Designing a minibinder against a DUF6998 domain-containing protein

Our target is a DUF6998 domain-containing protein from Morganella psychrotolerans.

Target sequence: MLESMGHIELLSLHADILAQLRSKNILRTSNNPTGDYAEWLISQIFGMELCNNSAAGIDAIDSDGNRVQIKARRVISGSHARNLSALRNYNNAEFDYLIAVIFDEKYNVIEAYKISHEVIGKYAKYSKHVNAHIITLKGEILSECCVVDIRKTIIEDAVLLNTE

Starting binder: GRAQKLFEQYKEQILEEIEEIKDSDYSFEQAKEKLYGLFDKYLDEILEYADDDDEGYKVFDEMGELFNKKIDELKARQ

The predicted pose of the binder on its target:
């Protein structure tokens, strides 16, 4: 089907797809979809309330009142990278835990972890230039007892959400 | 790698958007917050194209140095 479409039709379809995702409240901005989709997905699966202004370093509040930051990374074909984007306000303890999601190019969840605030401090690299930490989801961090693999829960519930 | 190439492709656009923030009627703290937001927006997209973790760190550092230079210039104007 896509093979029979010319460049005008393909670009128009791309725009329509993004508009539909916004109309469903899955995407909240016109930025790269990865972050918005992760926030929506986690909020639906775990029953979290999304915050209106994530610039304060808190993306959601869970059902227990915990302050949650959600970071996602989409990996393009051939990439082995697991760096997450900038994590702000870590030193001020403004969030209780991080949920990290790694998507493949087709937006399938290939890795997902719940990471306590404490563990981030052991592994994250700080950049004073932009006052932020960067964390890489690879190696010893994944063996920490306070890092919980949540991929299975997400995948099972994501299938149910897609049928609605 | 691909992320570094994409950063170079965006660099002129990033600099233009930085100058727009600097030329606006923001306080230093407001402008700095908007510059951090701009950094995060571009990093989120560019980082998807990093071939490995080392390229990811290189892009983070290079973009960070660019933005820090601009924040320092803004601070010096106070």
């Amino acid at each position: 089907m896509l093979e029979s479409m010319g460049h005008i039709e393909l670009l128009s379809l791309h725009a329509d797809i993004l508009a539909q995702l916004r109309s469903k409240n899955i995407l909240r901005t016109s930025n790269n979809p990865t972050g918005d989709y992760a926030e929506w997905l986690i909020s639906q699966i775990f029953g979290m309330e999304l915050c209106n202004n994530s610039a304060a370093g808190i993306d959601a509040i869970d059902s227990d009142g915990n302050r949650v930051q959600i970071k996602a990374r989409r990996v393009i074909s051939g990439s082995h990278a697991r760096n997450l984007s900038a994590l702000r306000n870590y030193n001020n303890a403004e969030f209780d835990y991080l949920i990290a999601v790694i998507f493949d190019e087709k937006y399938n969840v290939i890795e997902a972890y719940k990471i306590s605030h404490e563990v981030i401090g052991k592994y994250a690299k700080y950049s004073k230039h932009v006052n932020a930490h960067i964390i890489t989801l690879k190696g010893e961090i994944l063996s920490e007892c306070c890092v919980v693999d949540i991929r299975k829960t997400i995948i099972e519930d994501a299938v149910l959400l897609n049928t609605e | 790698g691909r992320a570094q190439k994409l950063f170079e492709q965006y660099k002129e656009q990033i600099l233009e958007e930085i100058e727009e923030i600097k030329d606006s009627d923001y306080s230093f703290e407001q402008a700095k917050e908007k510059l951090y937001g701009l950094f995060d927006k571009y990093l989120d997209e560019i980082l998807e194209y990093a071939d490995d973790d080392d390229e990811g760190y290189k892009v983070f550092d290079e973009m960070g140095e660019l933005f820090n230079k601009k924040i320092d210039e803004l601070k010096a104007r106070q």

None of these binders has been made or tested, so every structure and outcome is computed rather than measured.

1. After p.Asp51Glu and p.Tyr57Glu, the binder is predicted to lose affinity relative to the parent, our name for the best design so far. Its loop residue 51 gives up a backbone hydrogen bond with target His80. In helix 3, Tyr57 lies against target Lys125 and Ile134 and hydrogen-bonds to Thr136, whereas glutamate offers only a salt bridge to Lys125. Either swap could be responsible, and we keep neither.

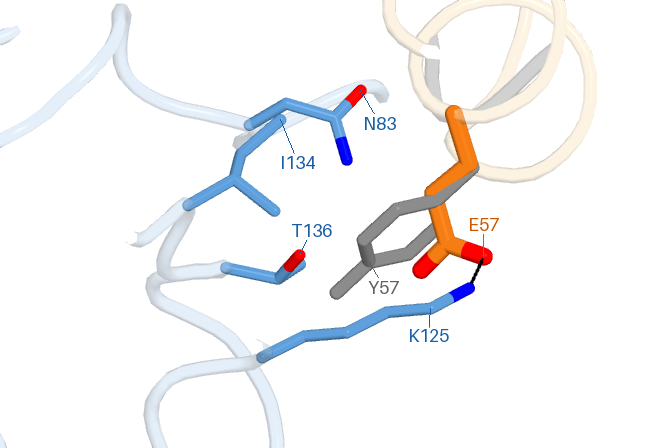
The p.Tyr57Glu swap, old side chain in gray and new in orange, with target Lys125, Ile134 and Thr136 in blue. The close-ups each come from a single predicted structure, whose polar contacts are dashed; the discussion ignores those that don't recur across predictions.

2. The predicted effect of p.Leu35Ile, p.Lys41Arg and p.Val59Leu on binding is neutral. Binder positions 35 and 59 have no lasting contact with the target, before or after. Arg41, in helix 2, settles against target Asn31, which lysine only grazes. Elsewhere, binder Asp53 gains contacts while Arg2, Phe60 and Asn68 lose some. The parent stays.

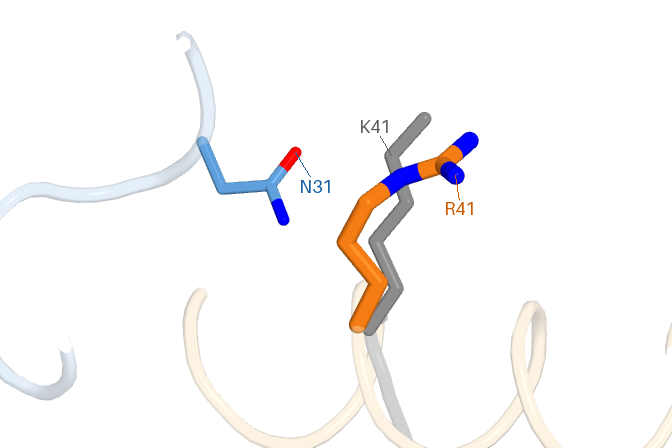
The p.Lys41Arg swap beside target Asn31.

3. Together, p.Glu45Asp and p.Gly56Lys weaken predicted binding severely, and the variant cannot be placed reliably on the target. In the parent, Glu45 just brushes target Asn32, and Gly56, in helix 3, brushes target Asn83. A long lysine may not fit where glycine sits, but that is a guess, since both swaps arrive at once. We drop them.

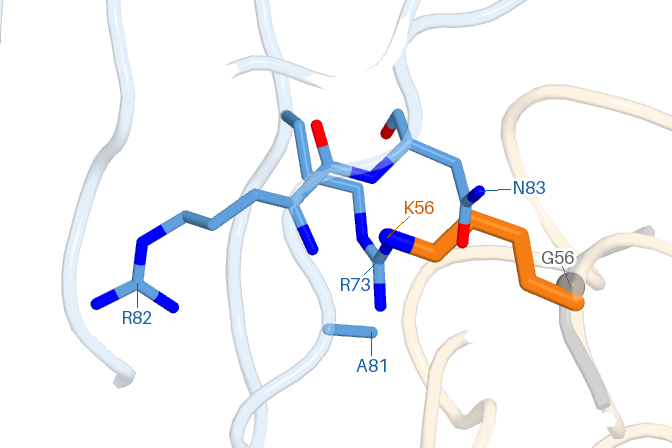
The p.Gly56Lys swap, laid onto the parent's pose, with target Arg73, Ala81, Arg82 and Asn83.

4. It seems that p.Tyr49Glu, when placed in the parent, is unfavorable to predicted binding. The tyrosine, at the end of helix 2, rests on target Ile76, and glutamate finds no steady partner. The adjoining binder residues Ala50 and Asp51 also lose backbone hydrogen bonds to target Ser79 and His80. In this parent, the ring may help hold the loop in place, and it stays.

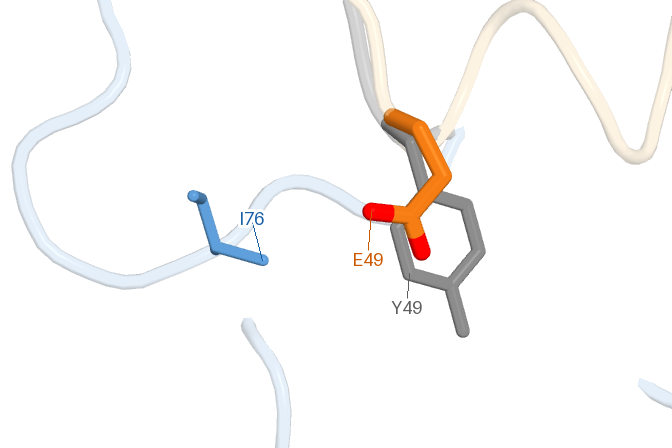
The p.Tyr49Glu swap next to target Ile76.

5. The p.Glu65Tyr variant probably binds the target about as well as the parent, by prediction. Glutamate at this helix 3 position only skims target His129, and tyrosine does no more. An aromatic ring could stack on a histidine, but this one stays on the margin, and we pass it over.

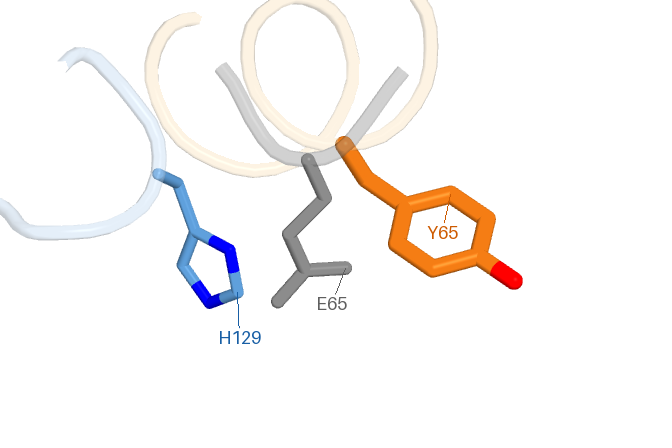
The p.Glu65Tyr swap near target His129.

6. The variant with p.Leu43Phe, p.Glu45Gln and p.Glu65Lys is expected to gain affinity for the target. In helix 2, Leu43 hardly reaches target Ser85 and Ala86, while the larger phenylalanine presses on Ser85 and Ile134. Lys65 now lies along target His129, and Gln45 remains at the fringe of target Asn32. Fuller packing is a plausible explanation, though we cannot credit any single swap. All three go into the new parent.

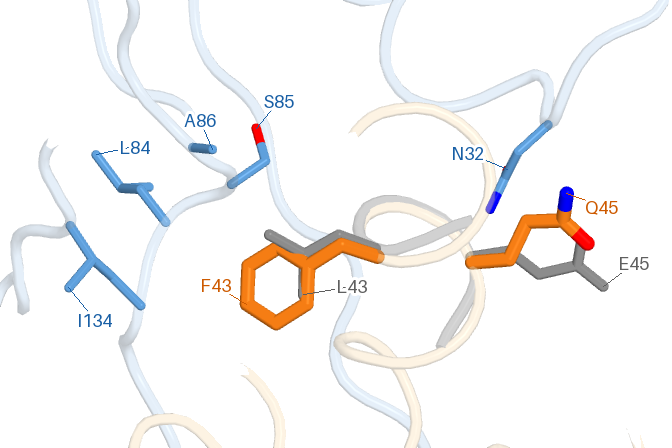
The p.Leu43Phe and p.Glu45Gln swaps, with target Asn32, Ser85, Ala86 and Ile134.

7. After p.Glu48Arg, p.Asp52Tyr and p.Asp61Phe, the binder shows a large predicted loss in affinity, with no dependable bound structure. The parent's Glu48, in helix 2, hydrogen-bonds to target Asn32 and Thr34 and forms a salt bridge with Arg74. Its Asp52 and Asp61 make only glancing contact. Setting arginine against arginine is the natural suspect, although the new aromatic rings may contribute. The parent stands.

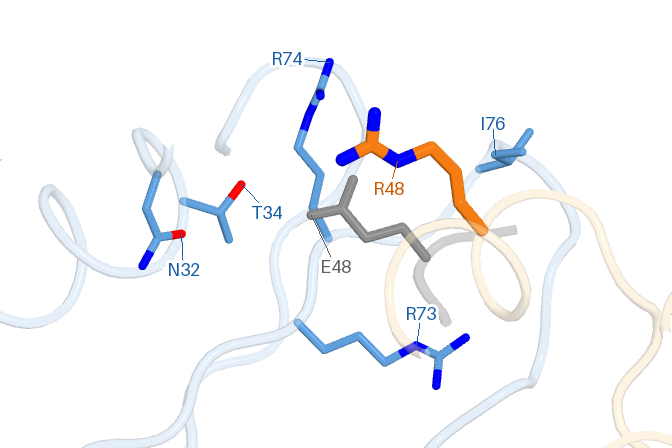
The p.Glu48Arg swap among target Asn32, Thr34, Arg73, Arg74 and Ile76.

8. The effect of p.Glu48Lys on predicted binding is negative. Here we see the charge reversal alone. Lysine still lies against target Arg74 and also rests on Ile76, but the hydrogen bonds to Asn32 and Thr34 are gone, and like charges now meet where the salt bridge was. We infer that this site wants a negative hydrogen-bond acceptor, and we keep glutamate.

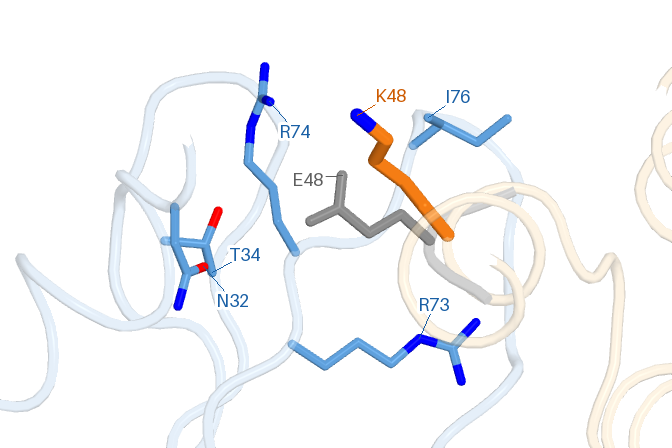
The p.Glu48Lys swap with target Asn32, Thr34, Arg74 and Ile76.

9. The p.Leu47Met swap weakens binding in the model. Leu47, in helix 2, nestles against target Arg73, Asn83 and Leu84. Methionine preserves the backbone hydrogen bond to Arg73 but trades Asn83 for Ser85, and binder Phe43 loses its own hold on Ser85. Leucine's compact, branched shape seems to suit this spot and its neighbors better, so it remains.

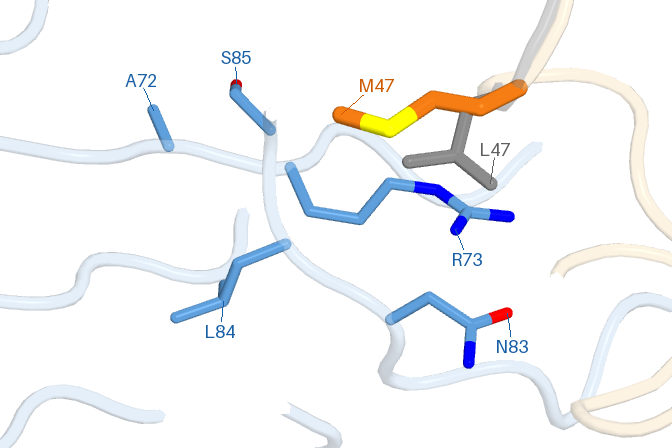
The p.Leu47Met swap against target Arg73, Asn83, Leu84 and Ser85.

10. It seems that p.Asp44Ala and p.Tyr49Glu, placed together in the parent, are favorable to predicted binding. Position 44, in helix 2, only grazes target Asn32 and Ser85 either way. Glu49 gives up the packing on target Ile76, while binder Asp53 gains contact with target Ala81, Arg82 and Asn83. Recall that p.Tyr49Glu alone does worse in an earlier parent, despite similar gains at Asp53. Alanine or the changed background may make the difference, but the contacts do not settle it. Both swaps are carried forward.

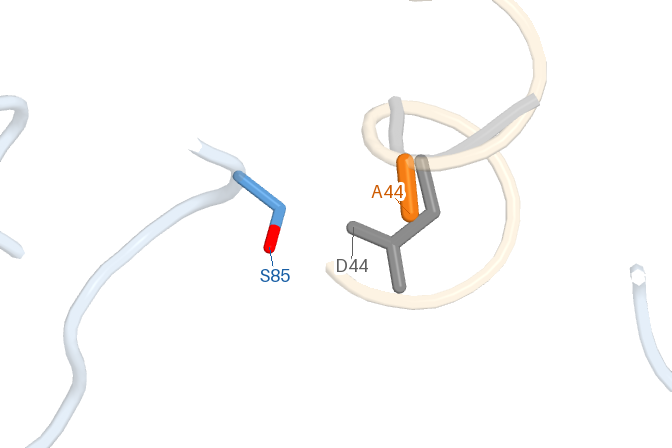
The p.Asp44Ala swap beside target Ser85.

11. The p.Lys41Arg variant is modelled to bind about equally with the parent. By now the binder's Lys41 already leans on target Asn31, and arginine does the same. Either long, basic side chain apparently serves, in agreement with variant 2. We stay with lysine.

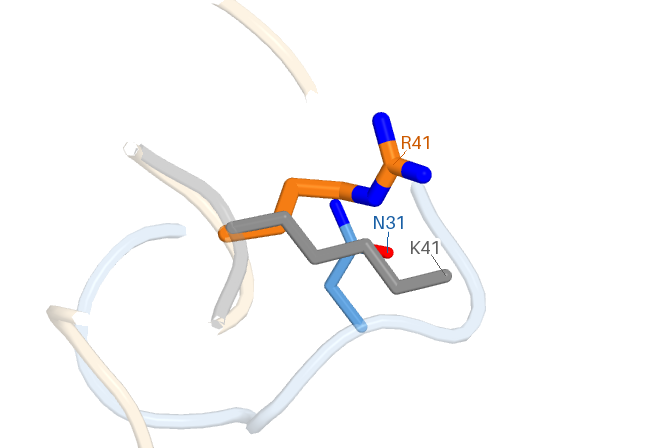
The p.Lys41Arg swap with target Asn31.

12. The variant with p.Asp40Gln and p.Glu48Ala is predicted to lose a great deal of affinity. In helix 2, Gln40 still touches target Arg88 and adds a hydrogen bond to the backbone of Ala86, but it cannot form aspartate's salt bridge with Arg88. Ala48 loses the bonds to target Asn32, Thr34 and Arg74. Uncoupling these acids from their arginines probably explains the drop, though we cannot divide the cost between them. Both acids stay.

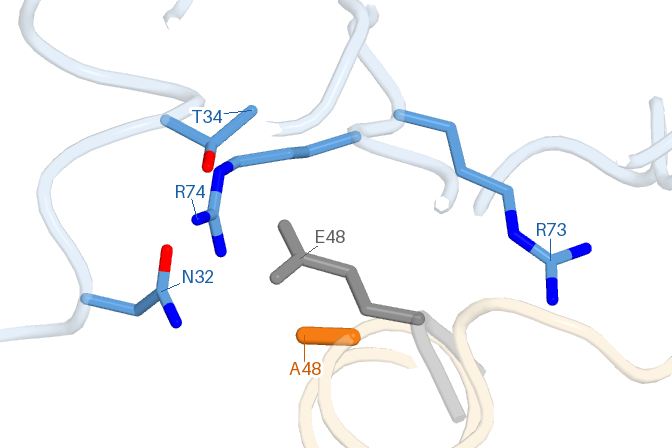
The p.Glu48Ala swap facing target Asn32, Thr34, Arg73 and Arg74.

13. After p.Ala44Val and p.Leu47Phe, computed affinity falls far below the parent's. Val44 is barely in reach of target Ser85. Phe47 keeps leucine's contacts and adds Ser85, yet binder Phe43 loses that same serine, and binder Glu48 loses its hydrogen bond to target Thr34 and its packing on Arg74. The extra bulk may displace the neighbors, echoing methionine at 47, though valine could share the blame. Neither swap survives.

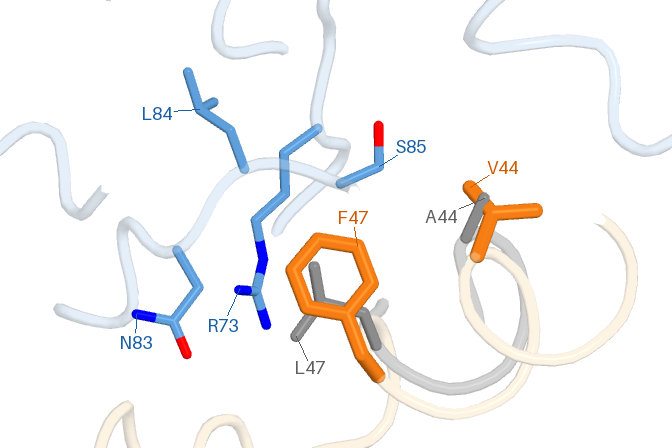
The p.Leu47Phe and p.Ala44Val swaps, with target Arg73, Asn83, Leu84 and Ser85.

14. The modelled effect of p.Asn68Gly on binding is positive. Asn68, in helix 3, sits against target His129, and glycine scarcely meets it. Binder Phe60 also loses touch with target Val130. The contacts do not explain the gain, and glycine usually makes a helix less stable. Still, this variant becomes the parent.

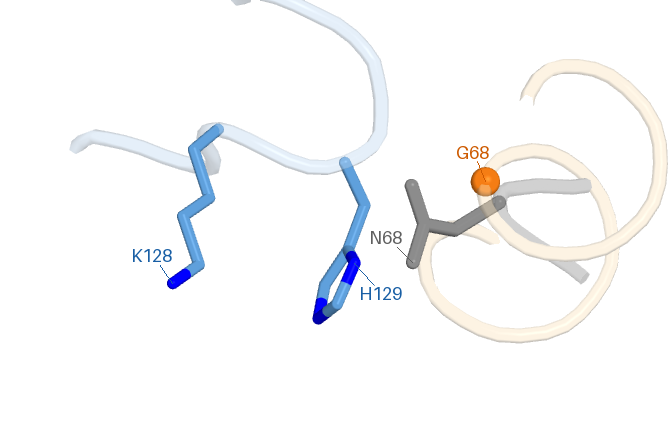
The p.Asn68Gly swap near target Lys128 and His129.

15. In combination, p.Glu48Asp, p.Phe60Leu and p.Lys65Asp greatly weaken predicted binding. Asp48 keeps the negative charge but, being shorter, no longer bonds with target Asn32, Thr34 or Arg74. In helix 3, Leu60 holds target Ile134 but loses Ser127, and Asp65 exchanges packing on target His129 for a hydrogen bond. Reach appears to matter at 48 as well as charge, although this variant does not isolate it. We discard all three.

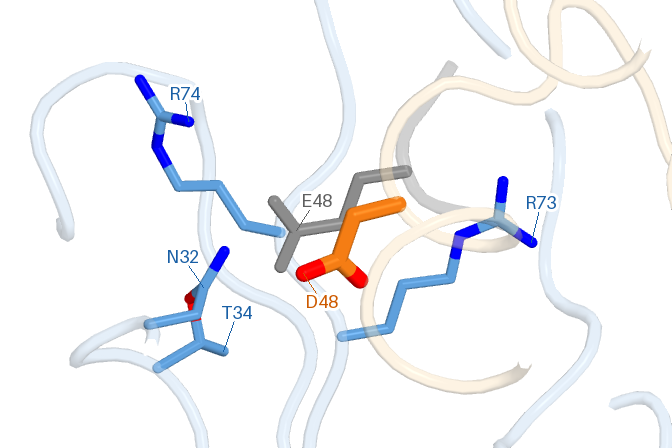
The p.Glu48Asp swap with target Asn32, Thr34, Arg73 and Arg74.

16. It seems that p.Val59Leu is inconsequential for predicted binding. Neither side chain at this helix 3 position engages the target, just as in variant 2. Nearby, binder Phe43 picks up target Ala86, while binder Leu47 lets go of target Leu84. Valine stays.

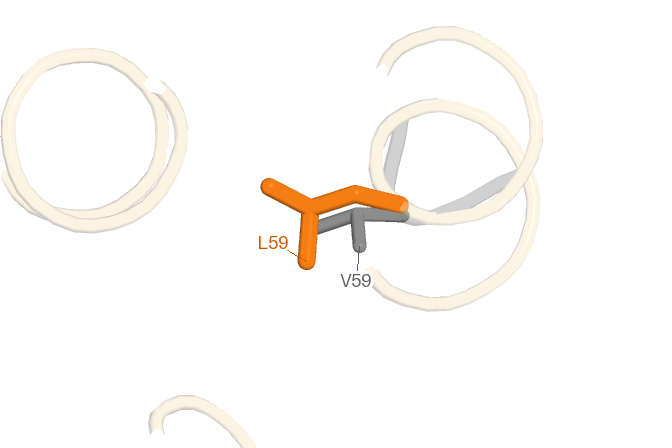
The p.Val59Leu swap, with no target residue close enough to draw.

17. The p.Gln45Leu variant probably binds about as well as the parent, according to the model. Leucine packs against target Asn32, which glutamine merely brushes. A hydrophobic side chain presumably gains little from so polar a partner, and we retain glutamine.

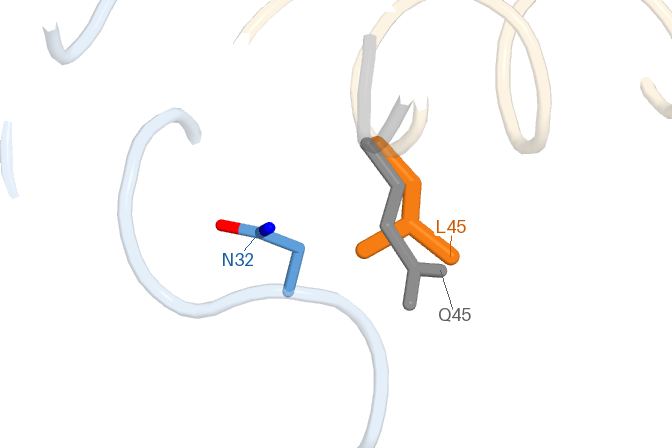
The p.Gln45Leu swap beside target Asn32.

18. The p.Phe60Leu variant is expected to lose affinity for the target. Phenylalanine spans target Ser127 and Ile134, while leucine reaches only Ile134. Binder Phe43 and Tyr57 also come away from Ile134, which suggests that the ring supports a whole aromatic cluster there. This swap may therefore account for part of the loss in variant 15. We keep phenylalanine.

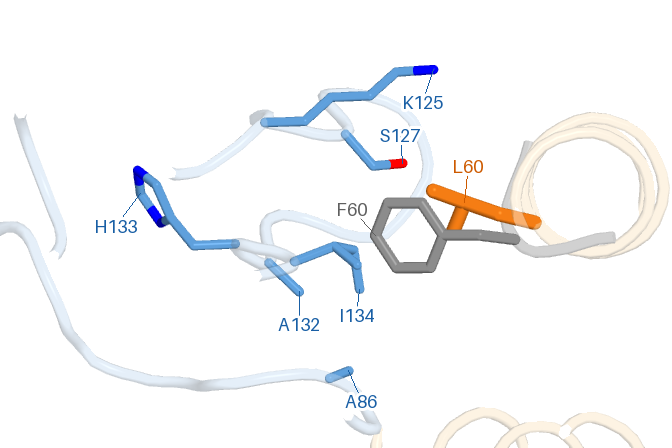
The p.Phe60Leu swap with target Lys125, Ser127, Ala132, His133 and Ile134.

The best design overall is variant 14, which carries p.Leu43Phe, p.Asp44Ala, p.Glu45Gln, p.Tyr49Glu, p.Glu65Lys and p.Asn68Gly. It is predicted to bind far better than the starting binder, and its interface is modelled with confidence.

Final binder: GRAQKLFEQYKEQILEEIEEIKDSDYSFEQAKEKLYGLFDKYFAQILEEADDDDEGYKVFDEMGKLFGKKIDELKARQ

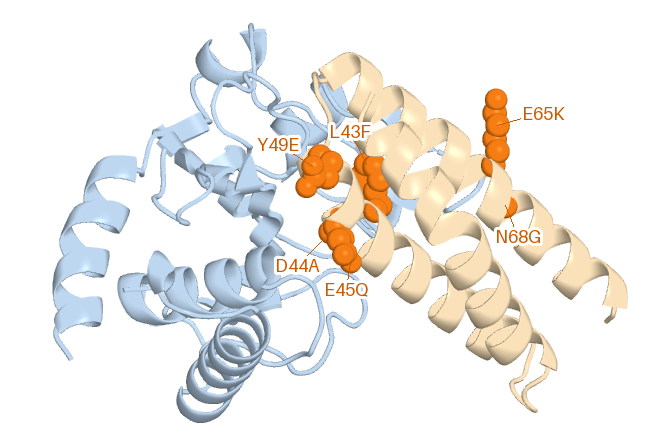
The final complex, with the target in pale blue, the binder in pale orange and the side chains that differ from the start as orange spheres.

So what does this target want? The predictions favor acidic side chains that reach its basic ones. The clearest case is binder Glu48, which pairs with target Arg74 and hydrogen-bonds to Asn32 and Thr34. Binder Asp40 pairs with target Arg88, and binder Asp53, never swapped here, pairs with target Lys138 and bonds to Arg82 and Asn83.

They also favor binder aromatics, Phe43, Tyr57 and Phe60, gathered around target Ile134, with leucine at 47 against target Arg73, Asn83 and Leu84. The binder's untested Tyr36 and Phe39 cover target Val130, while its Lys41 and Lys65 rest on target Asn31 and His129. Small residues at binder positions 44 and 68 accompany predicted gains, for reasons that remain unclear, and the value of Glu49 depends on context.

The predictions argue against a positive or shortened side chain at 48, methionine or phenylalanine at 47, and trimming the ring at 60. With less certainty, since these changes come only in combinations, they also discourage removing the charge at 40, replacing the ring at 57 with an acid, and putting a long side chain at 56.